Target, an NAD(P)-binding domain-containing protein from Bacteroidota: MNDKIAILIGATGATGSELLIQLLNDPYFSSVVVLTRRAIDLAHPKLQFHIVDFDNTTSWSHLVKGDVLFSTLGTTLRVAKSTANQFKIDYTYQYQVAKAASDNGVNTYVLVSSYGANENSFFFYPKTKGKLDADVQKLSFKQIHIFRPGILQRQPSKLRPVEKISILIINALNKLGLLMKQKPMPVGLLAEKMILVAKKQDAVKTQIHNLNTIFSI

Starting design, a 67-residue minibinder: SEEKEEFELLLKILKALYELMNDGSSSSGSSDDDDEAVETLFMIVLDYVKQVYGYSDEQIKEMMEAL

Structure prediction before any mutation:
């Protein structure tokens, strides 16, 4: 089928920008609807983007219509300036868009979460990610895919210094008894896997894709 | 003991990562992509410490802050 509508939030982030390019080039989708806080410098016949105030739900909730919602919004404390603002971007906006999509009859939801997401954590970041993971599963989507990647590689041919150091530390820990081997995941590969699962129908409503599972999709 | 020395090193790593994550300055010298990688690394090391040493998040946070 080549008439599906993708809805995307987080299109300006590392994963979201790669995902947008792949969605626009995929014949399965006839349209890509982007909700964003900032303008994007991209034009394409399939692209419909809307600059929205996420704090004003009634101004945008009617736009969240289609077949698949891709949710890749996120920030850090440094960018958000406060944990309250980080919570709004990482949790509140994503949940409200997912709720609107569910209410509008969108059948498939695809979320980028994080390794170690845990709604019971005492730490802000894993707790926030875990809370979103848990709450979106309560919505009435037919299919839910939650991706929990580890270290992401943003440059296709080289690791950034922080990525190299992270893998060195992880490999040292693995020598001490962890079974899971971390390897960097290119953002393009993550986007490809997200699109691949979005095209499938499965008897199981919710699938959580941890690092090893993602590579094998 | 060797296990005590390892644990103390891991706490120092967690503290350093936590402080990098909670630096609210836009002039810190790290990029947004670096911030995300630091957050992910913190989560991986935290999970390792919890699995191996059996401490809770609250205990680890308290011990990190006491350093």
């Amino acid at each position: 089928m080549n008439d599906k509508i993708a809805i995307l939030i987080g299109a300006t982030g590392a994963t979201g920008s790669e995902l947008l390019i792949q969605l626009l080039n995929d014949p399965y989708f006839s349209s890509v609807v982007v909700l964003t806080r900032r303008a994007i410098d991209l034009a394409h016949p399939k692209l419909q983007f809307h600059i929205v105030d996420f704090d004003n739900t009634t101004s945008w909730s009617h736009l969240v219509k289609g077949d698949v919602l891709f949710s890749t919004l996120g920030t850090t404390l440094r960018v958000a300036k406060s944990t309250a603002n980080q919570f709004k971007i990482d949790y509140t906006y994503q949940y409200q868009v997912a709720k609107a999509a569910s209410d509008n009859g969108v059948n498939t939801y695809v979320l980028v979460s994080s390794y170690g997401a845990n709604e019971n954590s005492f730490f802000f970041y894993p707790k926030t990610k875990g809370k979103l993971d848990a709450d979106v599963q309560k919505l009435s989507f037919k299919q839910i895919h939650i991706f929990r990647p580890g270290i992401l590689q943003r440059q296709p041919s080289k690791l950034r210094p922080v990525e190299k150091i992270s893998i060195l530390i992880i490999n040292a820990l693995n020598k001490l008894g962890l079974l899971m081997k971390q390897k960097p995941m290119p953002v393009g590969l993550l986007a490809e896997k997200m699109i691949l699962v979005a095209k499938k129908q499965d008897a199981v409503k919710t699938q959580i894709h941890n690092l090893n599972t993602i590579f094998s999709i | 003991s060797e296990e005590k020395e390892e644990f103390e090193l891991l706490l120092k790593i967690l503290k350093a990562l936590y402080e990098l994550m909670n630096d609210g300055s836009s002039s810190s010298g790290s990029s947004d992509d670096d911030d995300e990688a630091v957050e992910t690394l913190f989560m991986i090391v935290l999970d390792y410490v919890k699995q191996v040493y059996g401490y809770s998040d609250e205990q680890i946070k308290e011990m990190m802050e006491a350093l």

The target site offers aromatic side chains (Y115, F122, F123, Y125), an aliphatic patch (I151, V162, I169, I170, L173) and positive charges (R78, K81, R154, R160). The binder has three helices, and the second supplies most of the contacts. All structures and outcomes here are computed, not measured.

## Step 1

What happens with I60->K, in the binder's third helix?

Result: The modelled interaction gets much weaker, and the edit is dropped. I60 only grazes target F123, and the variant cannot be placed reliably. Lysine may disturb the binder's own hydrophobic packing.

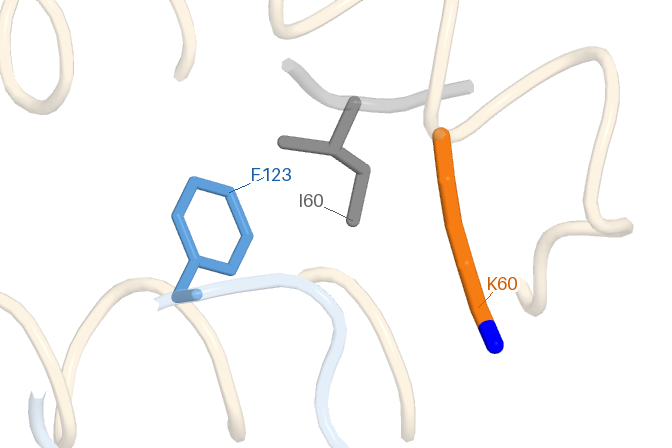
I60->K laid onto the earlier pose near target F123, with the old side chain gray, the new one orange and the target blue. Only one of the repeated predictions is pictured each time, with dashes for its possible hydrogen bonds; the description keeps to bonds found in a majority of the models.

## Step 2

How does D35->T/E39->I/I44->M/D57->I fare?

Result: It comes out far behind in the prediction and is discarded. In the working design, D35 forms a salt bridge with target R78, E39 lies against target T76 and Y125, I44 nestles among target Y115, I151 and I170, and D57 hydrogen-bonds to target S121. The variant has no dependable pose, and no single edit can be blamed.

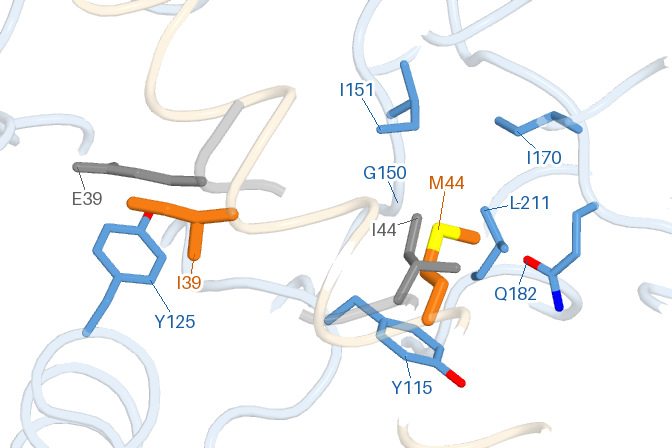
I44->M/E39->I with target residues including Y115, Y125, I151 and I170.

## Step 3

What does D23->T do in the binder's loop?

Result: The prediction is about level, so D23 stays. Aspartate only brushes target R78 and threonine holds no lasting contact, so little seems to be at stake.

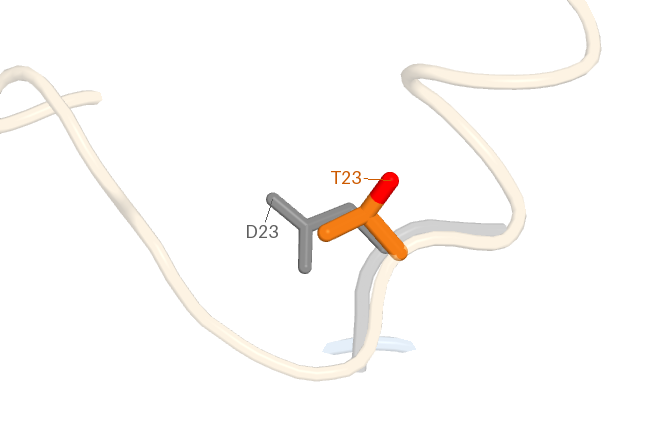
D23->T, with no target residue close enough to draw.

## Step 4

What follows from D32->G/D47->Q, in the second helix?

Result: The modelled interaction is essentially unchanged, and neither edit is kept. Glycine gives up a salt bridge to target R78, while glutamine stays against target Y115 without the hydrogen bond. New contacts, from binder S31 to target R160 and binder A37 to target V162, may compensate.

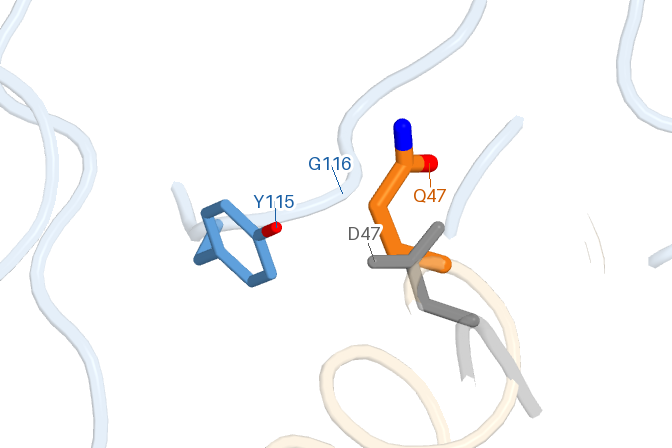
D47->Q beside target Y115 and G116.

## Step 5

How does E6->F, in the first helix, compare?

Result: It ties in the prediction and is left out. Phenylalanine rests on target L176, which glutamate hardly reaches, but this added hydrophobic contact brings no evident benefit.

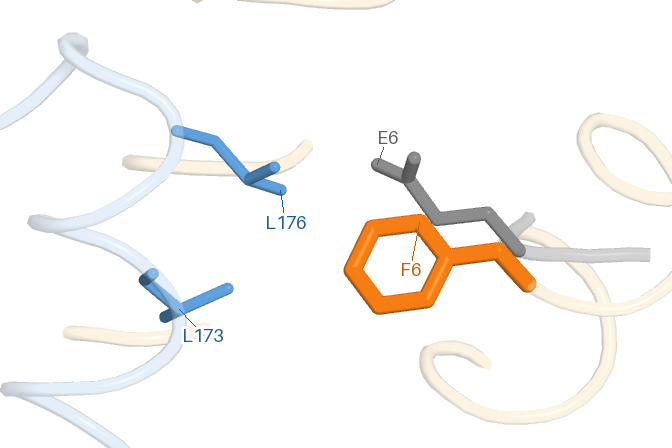
E6->F near target L173 and L176.

## Step 6

What is the effect of L17->A/S26->D?

Result: The modelled interaction gets stronger, and this becomes the working design. Position 17, in the first helix, has no stable target contact either way, and loop position 26 still only skims target R78 and K81. The pose shifts, bringing binder I13 against target I169 and L173 while binder D32 loses its salt bridge to target R78. Aspartate may suit the positive surroundings, but the edited residues' contacts do not explain the gain.

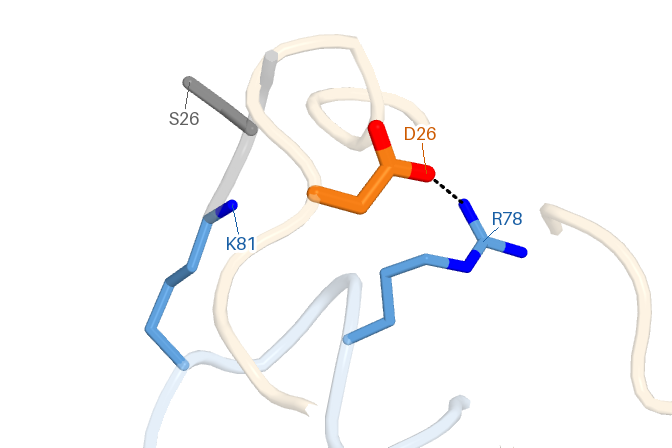
S26->D near target R78 and K81.

## Step 7

What does M43->Q do in the second helix?

Result: The prediction hardly moves, and methionine stays. It touches target Y115, G116, Y125 and P126, whereas glutamine keeps only P126. The position apparently tolerates a neutral polar side chain of similar length.

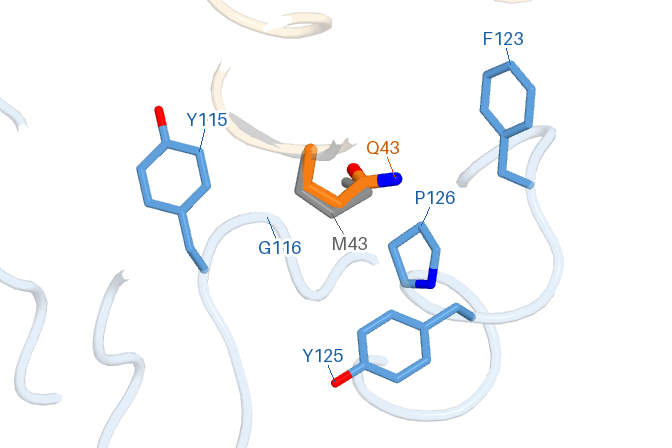
M43->Q with target Y115, G116, F123, Y125 and P126.

## Step 8

Where does Y18->F/D33->E/E39->V land?

Result: It comes out behind in the prediction and is set aside. F18 preserves the contact with target F123, and E33 the salt bridge to target R154. V39 keeps target Y125 but loses T76. The pose also shifts, separating binder I13 from target L173, so the cause remains uncertain.

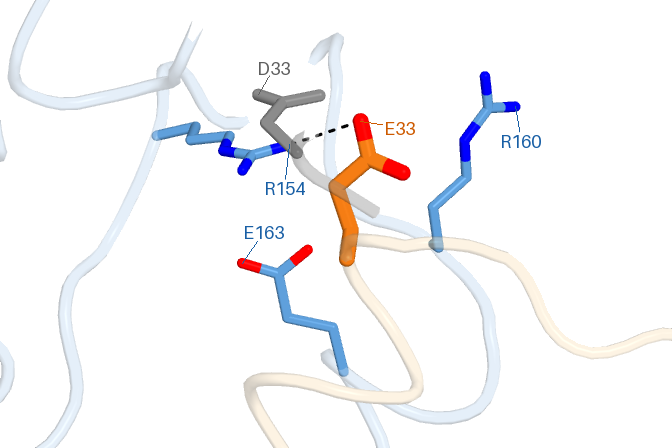
D33->E with target R154, R160 and E163, the old binder laid onto the new pose.

## Step 9

What happens with A37->E/M43->D, both in the second helix?

Result: The modelled interaction gets far weaker, and both edits are dropped. No trustworthy pose emerges. A37 sits against target E163, so glutamate there could be repelled, and aspartate at 43 could bury a charge beside target Y115, Y125 and P126. Either might account for the loss.

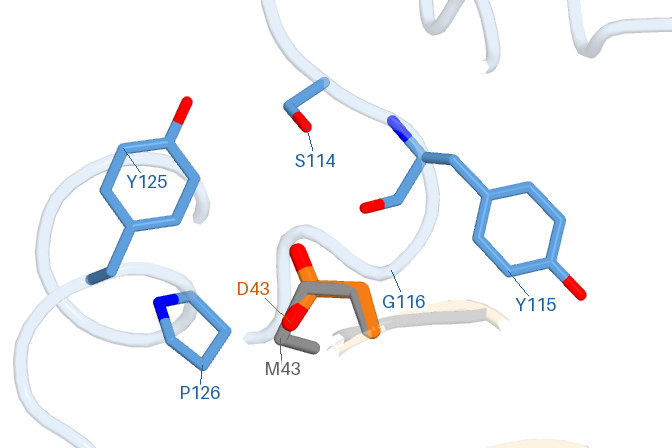
M43->D laid onto the earlier pose, with target S114, Y115, G116, Y125 and P126.

## Step 10

How does D57->E, in the third helix, fare?

Result: It comes out ahead in the prediction and joins the working design. Glutamate retains the hydrogen bonds to target S121 and the backbone of target F122, and now also lies snugly against S121. Its extra methylene probably lets the same charged group fit this loop more comfortably.

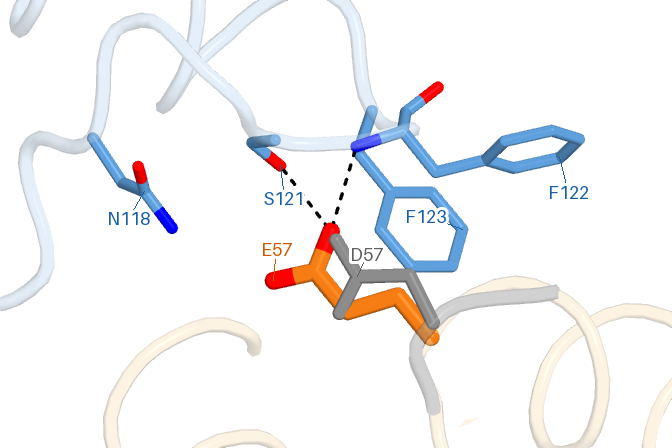
D57->E with target N118, S121, F122 and F123.

## Step 11

What comes of G24->T/S30->F/M43->Q/K61->H?

Result: The modelled interaction gets stronger, and all four edits carry forward. In the loop, T24 settles against target L77, R78 and K81, with a backbone hydrogen bond to K81, where glycine made only glancing contact. F30 reaches target V162, whereas serine had no regular partner. Q43 keeps target Y115 and P126, and H61 meets target F122 and F123 as lysine did. Since M43->Q alone was neutral earlier, the new loop contacts are a plausible, though unisolated, source of the gain.

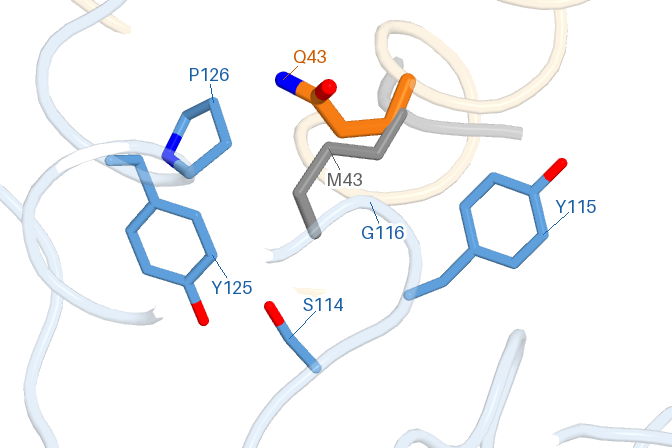
M43->Q with target S114, Y115, G116, Y125 and P126.

## Step 12

What is the effect of D35->S/V52->W, in the second helix?

Result: The pair falls behind in the prediction and is not kept. Serine still touches target T76 but loses aspartate's hydrogen bond to it and the salt bridge to target R78. Tryptophan finds no stable partner where valine grazed target L178. The lost polar contacts seem the likelier cause.

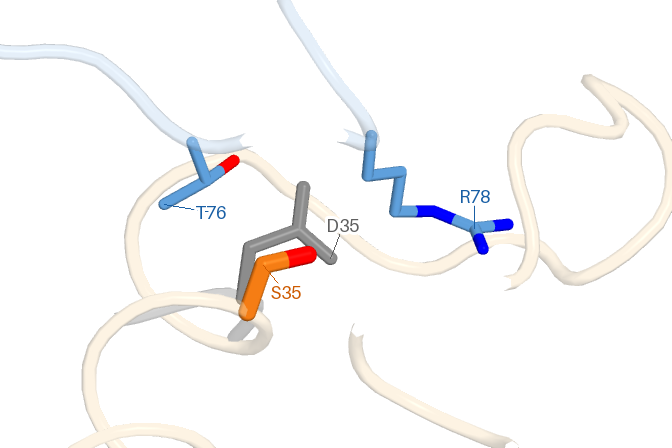
D35->S beside target T76 and R78.

## Step 13

How does D23->L/D35->S/E39->M/V45->I compare?

Result: The modelled interaction gets weaker, so the working design stands. L23 loses a backbone hydrogen bond to target R78, and S35 again forfeits the salt bridge to that arginine. M39 adds contact with target T76, while position 45 remains marginal. The recurring loss points toward D35, without isolating it.

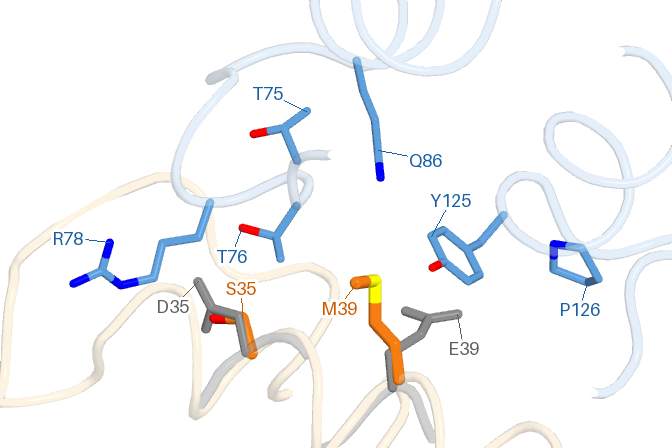
D35->S/E39->M with target residues including T76, R78 and Y125.

## Step 14

What follows from L9->A/T24->G/M64->V?

Result: It comes out behind in the prediction and is discarded. Binder positions 9 and 64 have no persistent target contact before or after. Glycine at 24 loses threonine's hold on target L77, R78 and K81, which supports a role for T24, although the other edits could affect the binder's own packing.

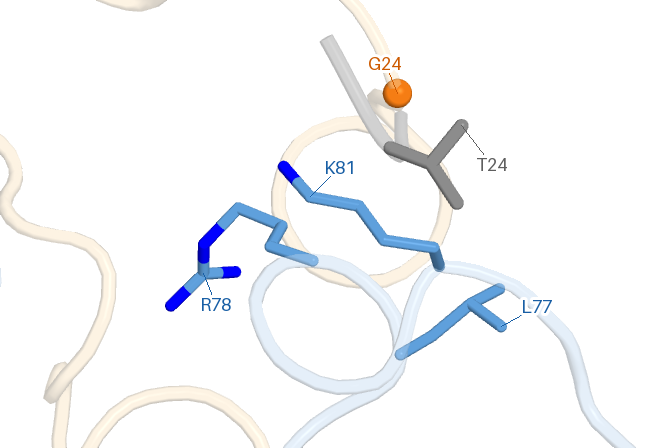
T24->G with target L77, R78 and K81.

## Step 15

What does L46->Y do in the second helix?

Result: The modelled interaction gets much weaker, and leucine stays. Both side chains touch target F123, but with tyrosine, binder I44 loses target I170 and binder E57 loses its hydrogen bond to target S121. The larger ring may push these contacts apart.

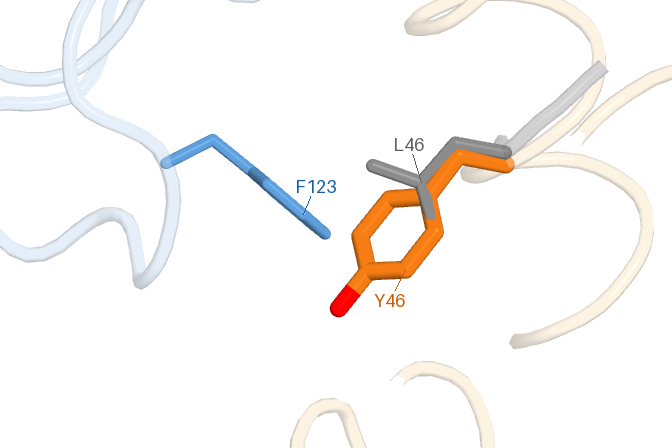
L46->Y beside target F123.

## Step 16

Where does D23->S/D32->E/T40->V land?

Result: It comes out ahead in the prediction and becomes the working design. S23 gives up a backbone hydrogen bond to target R78. E32 hydrogen-bonds to target T75 and leans on target V79, where aspartate made little contact. V40 meets target G150 and I151 as threonine did, with a methyl replacing the hydroxyl. Longer reach at 32 and a better nonpolar match at 40 may both contribute.

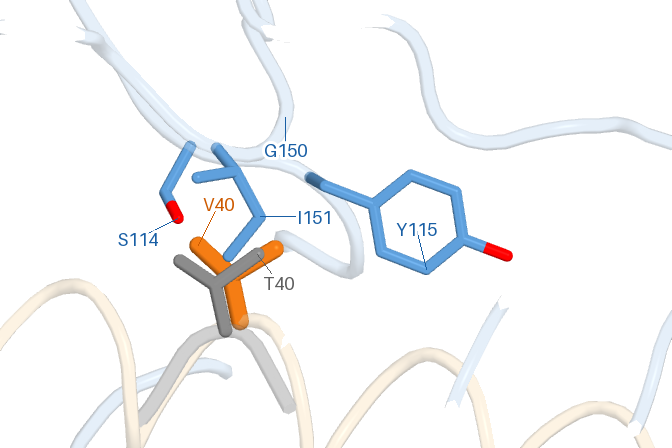
T40->V with target S114, Y115, G150 and I151.

## What the target wants

The design from step 16 is the best overall, far ahead of the start in the prediction. It carries L17->A/D23->S/G24->T/S26->D/S30->F/D32->E/T40->V/M43->Q/D57->E/K61->H.

Final sequence: SEEKEEFELLLKILKAAYELMNSTSDSSGFSEDDDEAVEVLFQIVLDYVKQVYGYSEEQIHEMMEAL

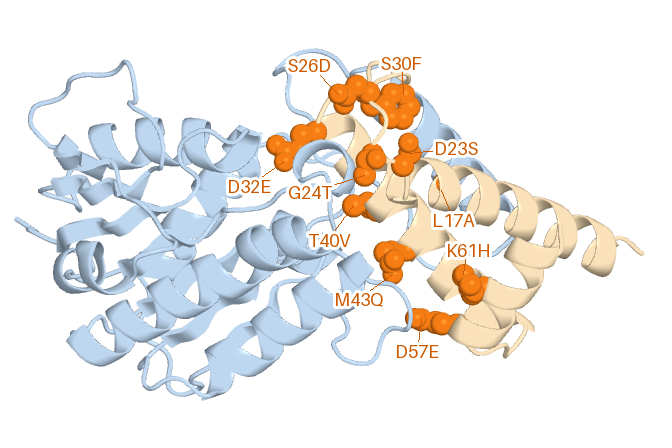
The final complex, with the target pale blue, the binder pale orange and side chains that differ from the start as orange spheres.

The predictions favor acidic binder residues facing the target's positive charges: D35 with R78, D33 with R154, D34 with R160 and D26 with K81. They favor aliphatic side chains at binder positions 40, 41 and 44, against target I151, I169 and I170, and nonpolar contact with target F123 from binder Y18, F42, L46 and M64. Glutamate at binder position 57, bonding to target S121 and F122, is the one gain traced to a single edit. Binder T24, F30 and E32 add contacts, but each arrived alongside other edits. Binder position 43 accepts methionine or glutamine.

In the binder, the predictions argue against lysine at 60 and tyrosine at 46. Less certainly, because the edits came in groups, they also argue against replacing D35, returning position 24 to glycine, or placing acids at 37 and 43 together.